The target was bacterial 2-iminobutanoate/2-iminopropanoate deaminase.

Target sequence: MKKVFGKAAVPLSMAVRAGDYVYVSGQVPVVDGKVVEGGIEAQTAAVLDHVTAVLETAGCTMSDVVKTFAILTSASDFEAFNKVYATYFPVEPPARTTVEAGLMAADIMVEIEAIAYKPIG

Starting nanobody, numbered sequentially along the chain: EVQLVESGGGLVQPGRSLTLSCAASGFTVSSAEMGWYRQAPGKQRELVAAVVLGLTSYADSVKGRFTISRDNAKNSIYLQMNSLRPEDTALYYCAKSKSTLIGGPWEEDNLYWGQGTQVTVSS

Predicted starting complex, target first:
């Protein structure tokens, strides 16, 4: 059955559980209404911290993540992005797609969505 | 410090238009979850329009008549209200989510609020 986390004011959910899977909406590197400073490395950390927080509301951890989808605004940031990303998935990293594309707000350099797998019995 | 200051309310005749403004400080509107609520006399506050990273949503009662928009240069959001009706009479509030998570809860105790601006639609 589908279970929604968060009461969004727009047509999206913070996360959705469907059976054993949890789907996390793409998170962005905004804290207190401001894009975090420090370039791609700081922004990647903020985004992955947000993904972690969303997963916790659904009873999951980063080790439950089986798929990520990352969007970078510049392919030249790929190496620095990967350096930070690797610290969040040190064991058995999830499947991943990474693309270069525009994002919906100025100064945002990265957005990441995730899918977690955690059977609930 | 988050501050929201609404303006642009007033008395208007049915069928006319009005634009509400909400000037924001302490954060960047383009990066925030924001919206407009209204409270008619004797009624509970209701969400009228919301915007998150350009994605918009509207209450059924205002779809096709009201438009939420942003002006990043002025760090403001607007509510363009067309074809106004007497039932649109209300105190209109600008609101910003306290959540940093995309899709976080939109509940009254998890929002910053402005002081409100009165819109009265009558002959």
């Amino acid at each position: 059955m589908k279970k929604v986390f968060g009461k969004a004011a727009v047509p999206l959910s913070m996360a959705v559980r469907a059976g054993d899977y949890v789907y996390v909406s793409g998170q962005v590197p905004v804290v207190d209404g401001k894009v975090v400073e420090g370039g791609i490395e700081a922004q990647t950390a903020a985004v992955l911290d947000h993904v972690t927080a969303v997963l916790e509301t659904a009873g999951c951890t980063m080790s439950d993540v089986v798929k990520t989808f990352a969007i970078l605004t510049s392919a030249s940031d790929f190496e620095a992005f990967n350096k930070v990303y690797a610290t969040y998935f040190p064991v058995e990293p999830p499947a991943r797609t990474t693309v270069e594309a525009g994002l919906m707000a100025a100064d945002i350099m990265v957005e990441i969505e995730a899918i977690a797998y955690k059977p609930i019995g | 410090e988050v501050q929201l200051v609404e303006s642009g309310g007033g008395l208007v005749q049915p069928g006319r238009s009005l634009t509400l403004s909400c000037a924001a400080s302490g954060f960047t509107v383009s990066s925030a979850e924001m919206g407009w609520y209204r409270q008619a006399p004797g009624k509970q506050r209701e969400l009228v329009a919301a915007v998150v990273l350009g994605l918009t949503s509207y209450a059924d009662s205002v779809k096709g008549r009201f438009t939420i928009s942003r002006d990043n240069a002025k760090n403001s959001i607007y509510l363009q209200m067309n074809s106004l009706r007497p039932e649109d009479t209300a105190l209109y509030y600008c609101a910003k989510s306290k959540s940093t998570l995309i899709g976080g809860p939109w509940e009254e105790d998890n929002l910053y609020w402005g002081q409100g601006t009165q819109v009265t639609v009558s002959s």

All structures and binding effects here were computed, not measured, and may be mistaken.

The first trial applied p.Phe27Val/p.Gly104Lys to the starting nanobody, the initial template. Phe27 in CDR1 had rested against target Gly33, while Gly104 in CDR3 had grazed target Lys7, Ala8 and Met14. The pair was predicted to diminish binding sharply. No reliable complex emerged, and neither mutation could be blamed individually.

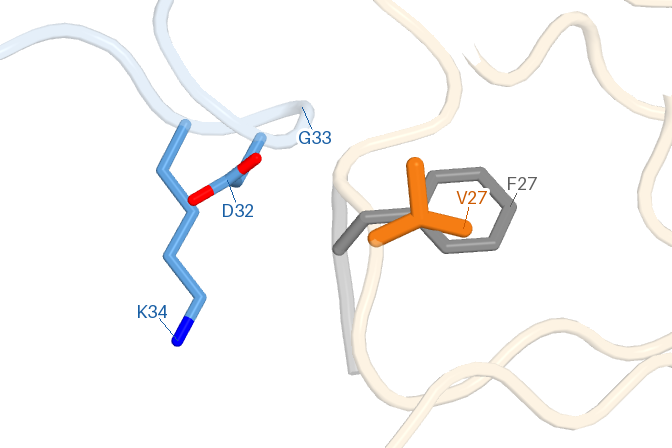
The p.Phe27Val mutation, overlaid on the template's pose near target Asp32, Gly33 and Lys34, with the old side chain gray, the new one orange and target residues blue. Here and below, any dashes link polar atoms that lie close in one sampled model; the text counts only contacts that most of the models share.

Next came p.Ile102Pro in CDR3, where isoleucine had contacted target Leu12, Gln27 and Val28 and hydrogen-bonded to Gln27 through its backbone. Predicted binding was greatly diminished, and the nanobody had no convincing placement. Proline lacks an amide hydrogen and constrains the backbone, so it may have disturbed both the bond and the packing.

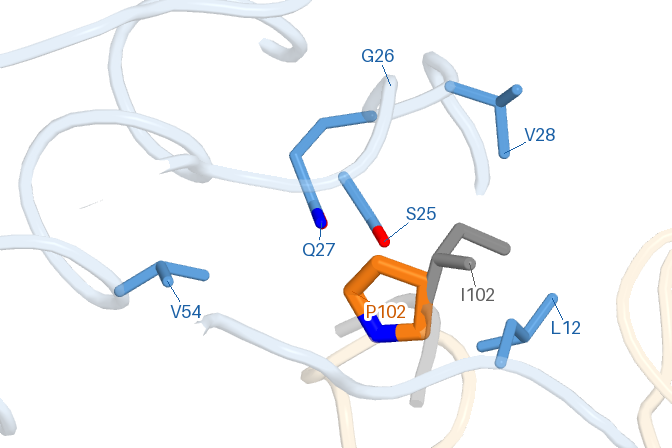
The p.Ile102Pro mutation, overlaid on the template's pose near target Leu12, Gln27 and Val28.

The mutation p.Leu55Val shortened a CDR2 side chain that had lain across target Val10, Pro11 and Leu12. It was predicted to diminish binding severely. The pose became uncertain, perhaps because valine could not reach far enough to cover this hydrophobic stretch.

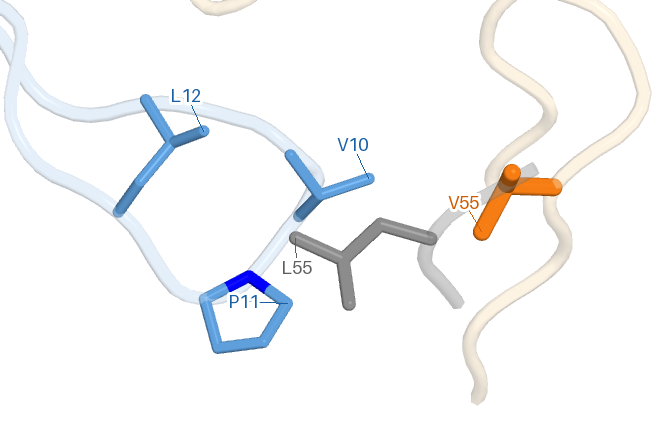
The p.Leu55Val mutation beside target Val10, Pro11 and Leu12.

With p.Thr100Asp, a carboxylate replaced a CDR3 threonine that had touched target Val31. This was predicted to boost binding greatly, and the variant became the template. Asp100 packed against target Val30 and Val31 and hydrogen-bonded to the backbone of Asp32 and Gly33. A short carboxylate is a good acceptor for backbone amides, which apparently outweighed the nearby negative charge of target Asp32.

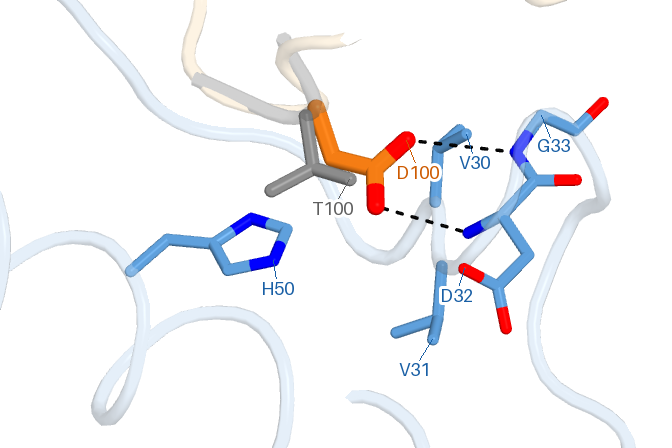
The p.Thr100Asp mutation beside target Val30, Val31, Asp32 and Gly33.

The following trial, p.Asp100Lys, reversed the charge facing that target loop, Val30 to Gly33. Modelled binding diminished steeply, leaving no dependable pose. Any attraction to target Asp32 seemingly could not make up for losing a compact hydrogen-bond acceptor.

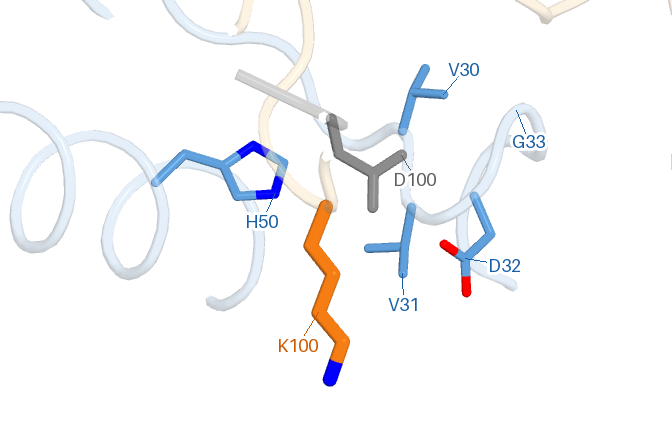
The p.Asp100Lys mutation near target Val30 to Gly33 and His50.

In p.Asp100Ile/p.Leu101Ile, the same loop-binding aspartate changed together with Leu101, which had nestled against target Met14 and the helix residues His50, Ala53 and Val54. The combination was predicted to diminish binding heavily and gave no trustworthy complex. Loss of the aspartate's bonds could have sufficed, so the effect of isoleucine at 101 remained unresolved.

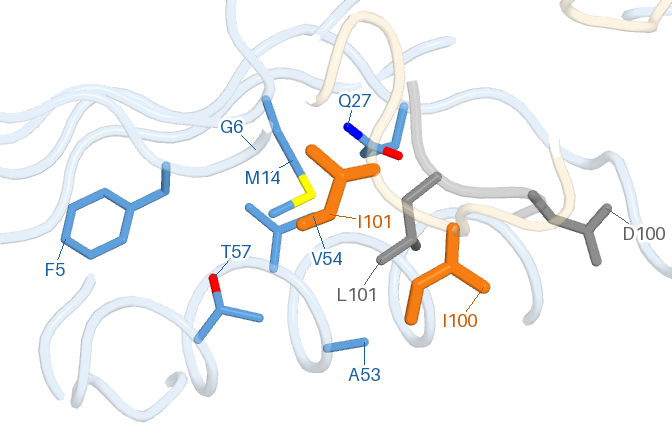
The p.Asp100Ile/p.Leu101Ile variant, overlaid on the template's pose near target Met14, Ala53 and Val54.

The CDR3 mutation p.Trp106Phe reduced an aromatic residue that had contacted target Ala8 and Ala9 and shared a backbone hydrogen bond with Lys7. It was predicted to boost binding and was carried forward. Phe106 kept the bond and the Ala9 contact, while binder Glu33 and Ser57 gained hydrogen bonds to the backbone of target Ala9. The smaller ring may have let this target loop settle closer to the nanobody.

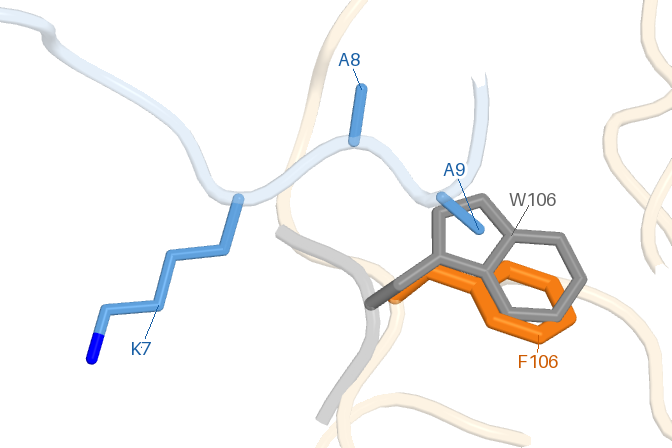
The p.Trp106Phe mutation beside target Lys7, Ala8 and Ala9.

In CDR1, p.Gly26Arg added a long cationic side chain where glycine had only brushed target Asp32 and Lys34. Predicted binding was essentially unchanged, and the template kept glycine. Arginine stayed just as peripheral and formed no salt bridge with target Asp32.

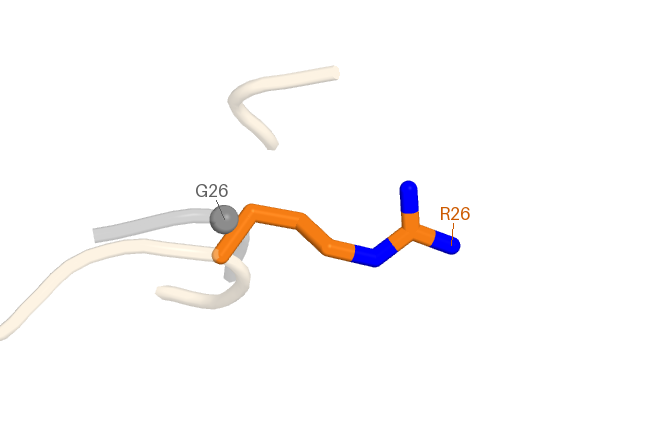
The p.Gly26Arg mutation, with no target residue close enough to draw.

Another trial, p.Gly104Ser, altered the glycine lying lightly against target Lys7, Ala8 and Met14. Binding was predicted to diminish. Serine itself made similarly marginal contact, and binder Pro105 now met target Gly6, but binder Glu33 lost its bond to target Ala9 and binder Glu107 lost its packing and salt bridge with target Lys7. A side chain here probably shifted CDR3, which might also have contributed to the earlier result with lysine.

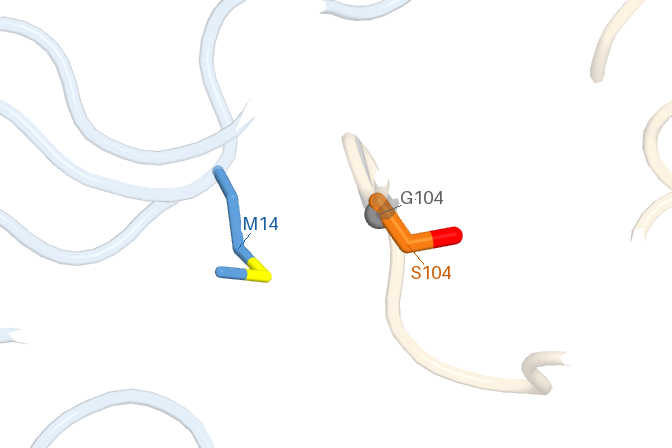
The p.Gly104Ser mutation near target Met14.

The neighbouring mutation p.Gly103Val replaced a glycine that had skimmed target Phe5 to Ala8 and Leu12 to Met14. It was predicted to diminish binding drastically. No credible pose remained, suggesting that the glycine's light contacts reflected a tight space with little room for a side chain.

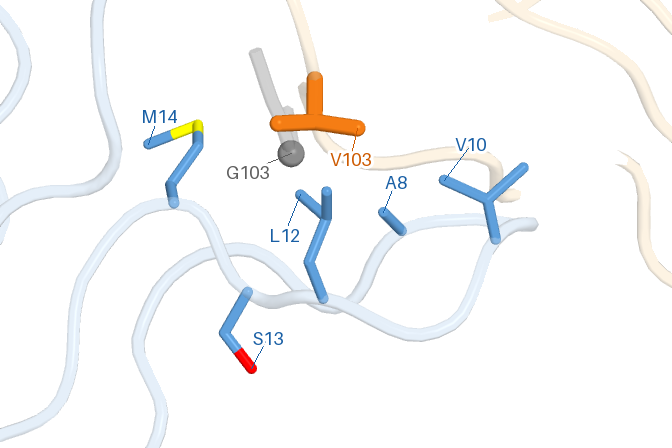
The p.Gly103Val mutation among target Ala8, Val10, Leu12, Ser13 and Met14.

Then p.Gly103Trp put an indole in place of that glycine, between the same target segments. Computed binding again diminished greatly, with no settled placement. Both results fitted a need for glycine's small size or its backbone freedom.

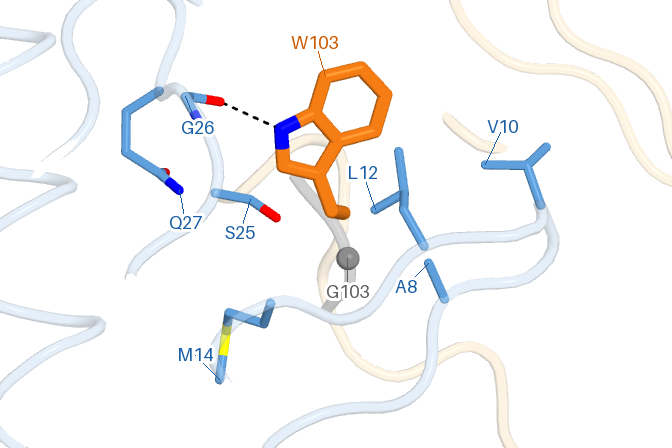
The p.Gly103Trp mutation among target Leu12, Met14 and Ser25 to Gln27.

The pair p.Asp100Val/p.Ile102Phe changed the aspartate bonded to target Asp32 and Gly33 and the isoleucine seated against target Leu12, Gln27 and Val28. It was predicted to diminish binding strongly, and the complex could not be modelled reliably. Lost hydrogen bonds, crowding by the ring, or both could have been responsible.

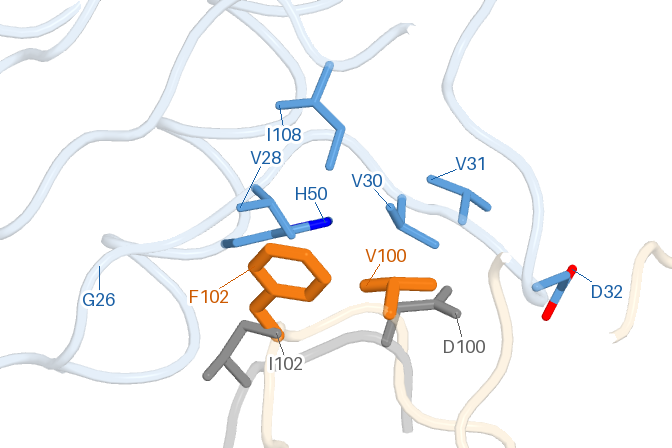
The p.Asp100Val/p.Ile102Phe variant near target Val28, Val30, Val31 and Asp32.

In CDR2, p.Ala50Gln lengthened a residue that had sat against target Ala9. Predicted binding diminished by a wide margin. Gln50 contacted target Ala9 and Val10 and hydrogen-bonded to their backbone, and binder Ser57 gained packing on Ala9. However, that target alanine lost its bond from binder Glu33 and its contact with binder Phe106. The larger side chain seemed to displace interactions more useful than those it added.

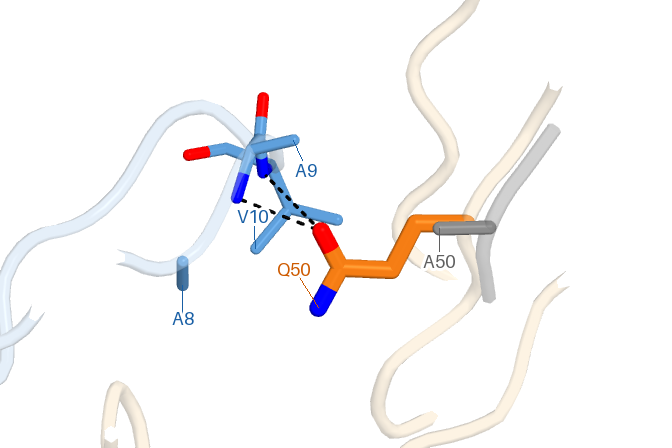
The p.Ala50Gln mutation beside target Ala8, Ala9 and Val10.

The trial of p.Thr28Gln/p.Val52Leu involved Thr28 in CDR1, bonded backbone to backbone with target Gly33, and Val52 in CDR2, which had touched target Val10. Together the mutations were predicted to boost binding, and both entered the template. Gln28 retained the backbone bond, lay against target Lys34 and hydrogen-bonded to the backbone of Val35, while Leu52 stayed on target Val10. Binder Glu33 and Phe106 gained contact with target Ala8, and binder Ser57 lost contact with target Val10. Glutamine's reach or leucine's bulk may have helped, but neither was tested alone.

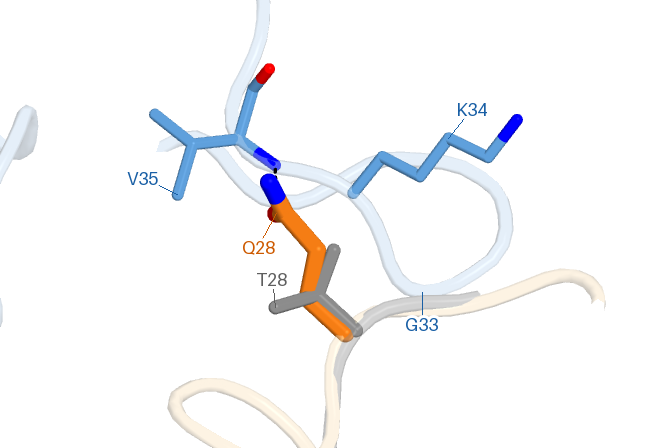
The p.Thr28Gln mutation beside target Gly33, Lys34 and Val35.

Next, p.Gln28His exchanged the glutamine spanning target Gly33 to Val35 for a ring. Binding was predicted to hold about steady, and Gln28 stayed. Histidine preserved the bond to target Gly33 and the contact with Lys34 but not the bond to Val35, implying that this last interaction mattered little.

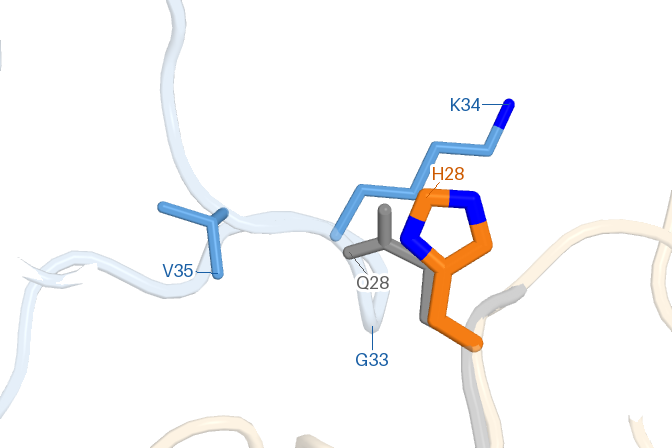
The p.Gln28His mutation beside target Gly33, Lys34 and Val35.

The mutation p.Asp100Met placed a flexible, nonpolar chain where aspartate had engaged target Val30 to Gly33. It was predicted to diminish binding substantially. Methionine touched target Val31 and Asp32 but made neither backbone hydrogen bond. As with the other substitutions here, this pointed to the carboxylate's bonds as more valuable than packing alone.

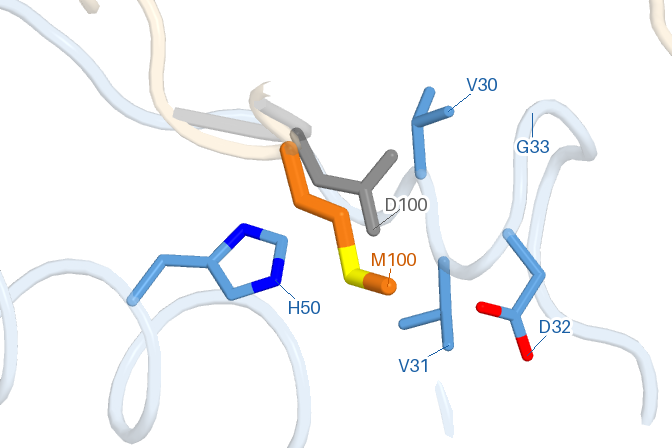
The p.Asp100Met mutation near target Val30 to Gly33 and His50.

With p.Ser30Thr, a methyl group was added to a CDR1 residue in faint contact with target Ala105. Predicted binding hardly moved, and the template kept serine. Threonine was equally peripheral, presumably too distant for the methyl to matter.

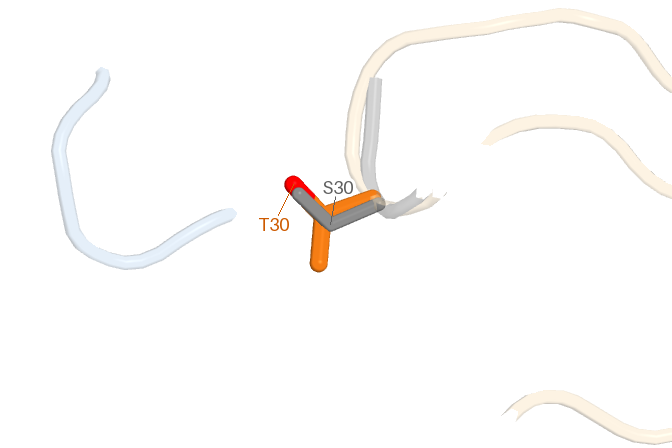
The p.Ser30Thr mutation, with no target residue near enough to show.

The best design overall carried p.Thr28Gln/p.Val52Leu/p.Thr100Asp/p.Trp106Phe. These mutations were together predicted to boost binding greatly over the start, and the interface was modelled with confidence.

Final sequence: EVQLVESGGGLVQPGRSLTLSCAASGFQVSSAEMGWYRQAPGKQRELVAAVLLGLTSYADSVKGRFTISRDNAKNSIYLQMNSLRPEDTALYYCAKSKSDLIGGPFEEDNLYWGQGTQVTVSS

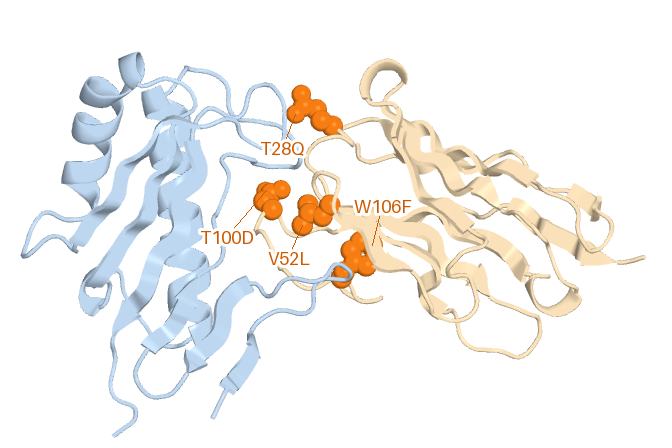
The final complex, with the target pale blue, the nanobody pale orange and side chains that differ from the start as orange spheres.

The predictions favored a nanobody that bonded to the backbone of two target loops and covered the neighbouring hydrophobic surfaces. At target Val30 to Val35, the clearest preference was for a short acceptor, binder Asp100, supported by Phe27, Ser31 and either glutamine or histidine at 28. At target Lys7 to Leu12, the favored binder residues were a small Ala50, a full-length Leu55 and phenylalanine rather than tryptophan at 106. There, binder Leu52 added packing, Glu33 and Ser57 supplied hydrogen bonds, and Glu107 formed a salt bridge with target Lys7. The aliphatic binder residues Leu101 and Ile102 provided the central packing, followed by glycines at 103 and 104.

The predictions argued against cationic or nonpolar residues at binder position 100, proline at 102, side chains at 103 or 104, a longer residue at 50 and a shorter one at 55. The peripheral mutations tried at 26 and 30 made little predicted difference.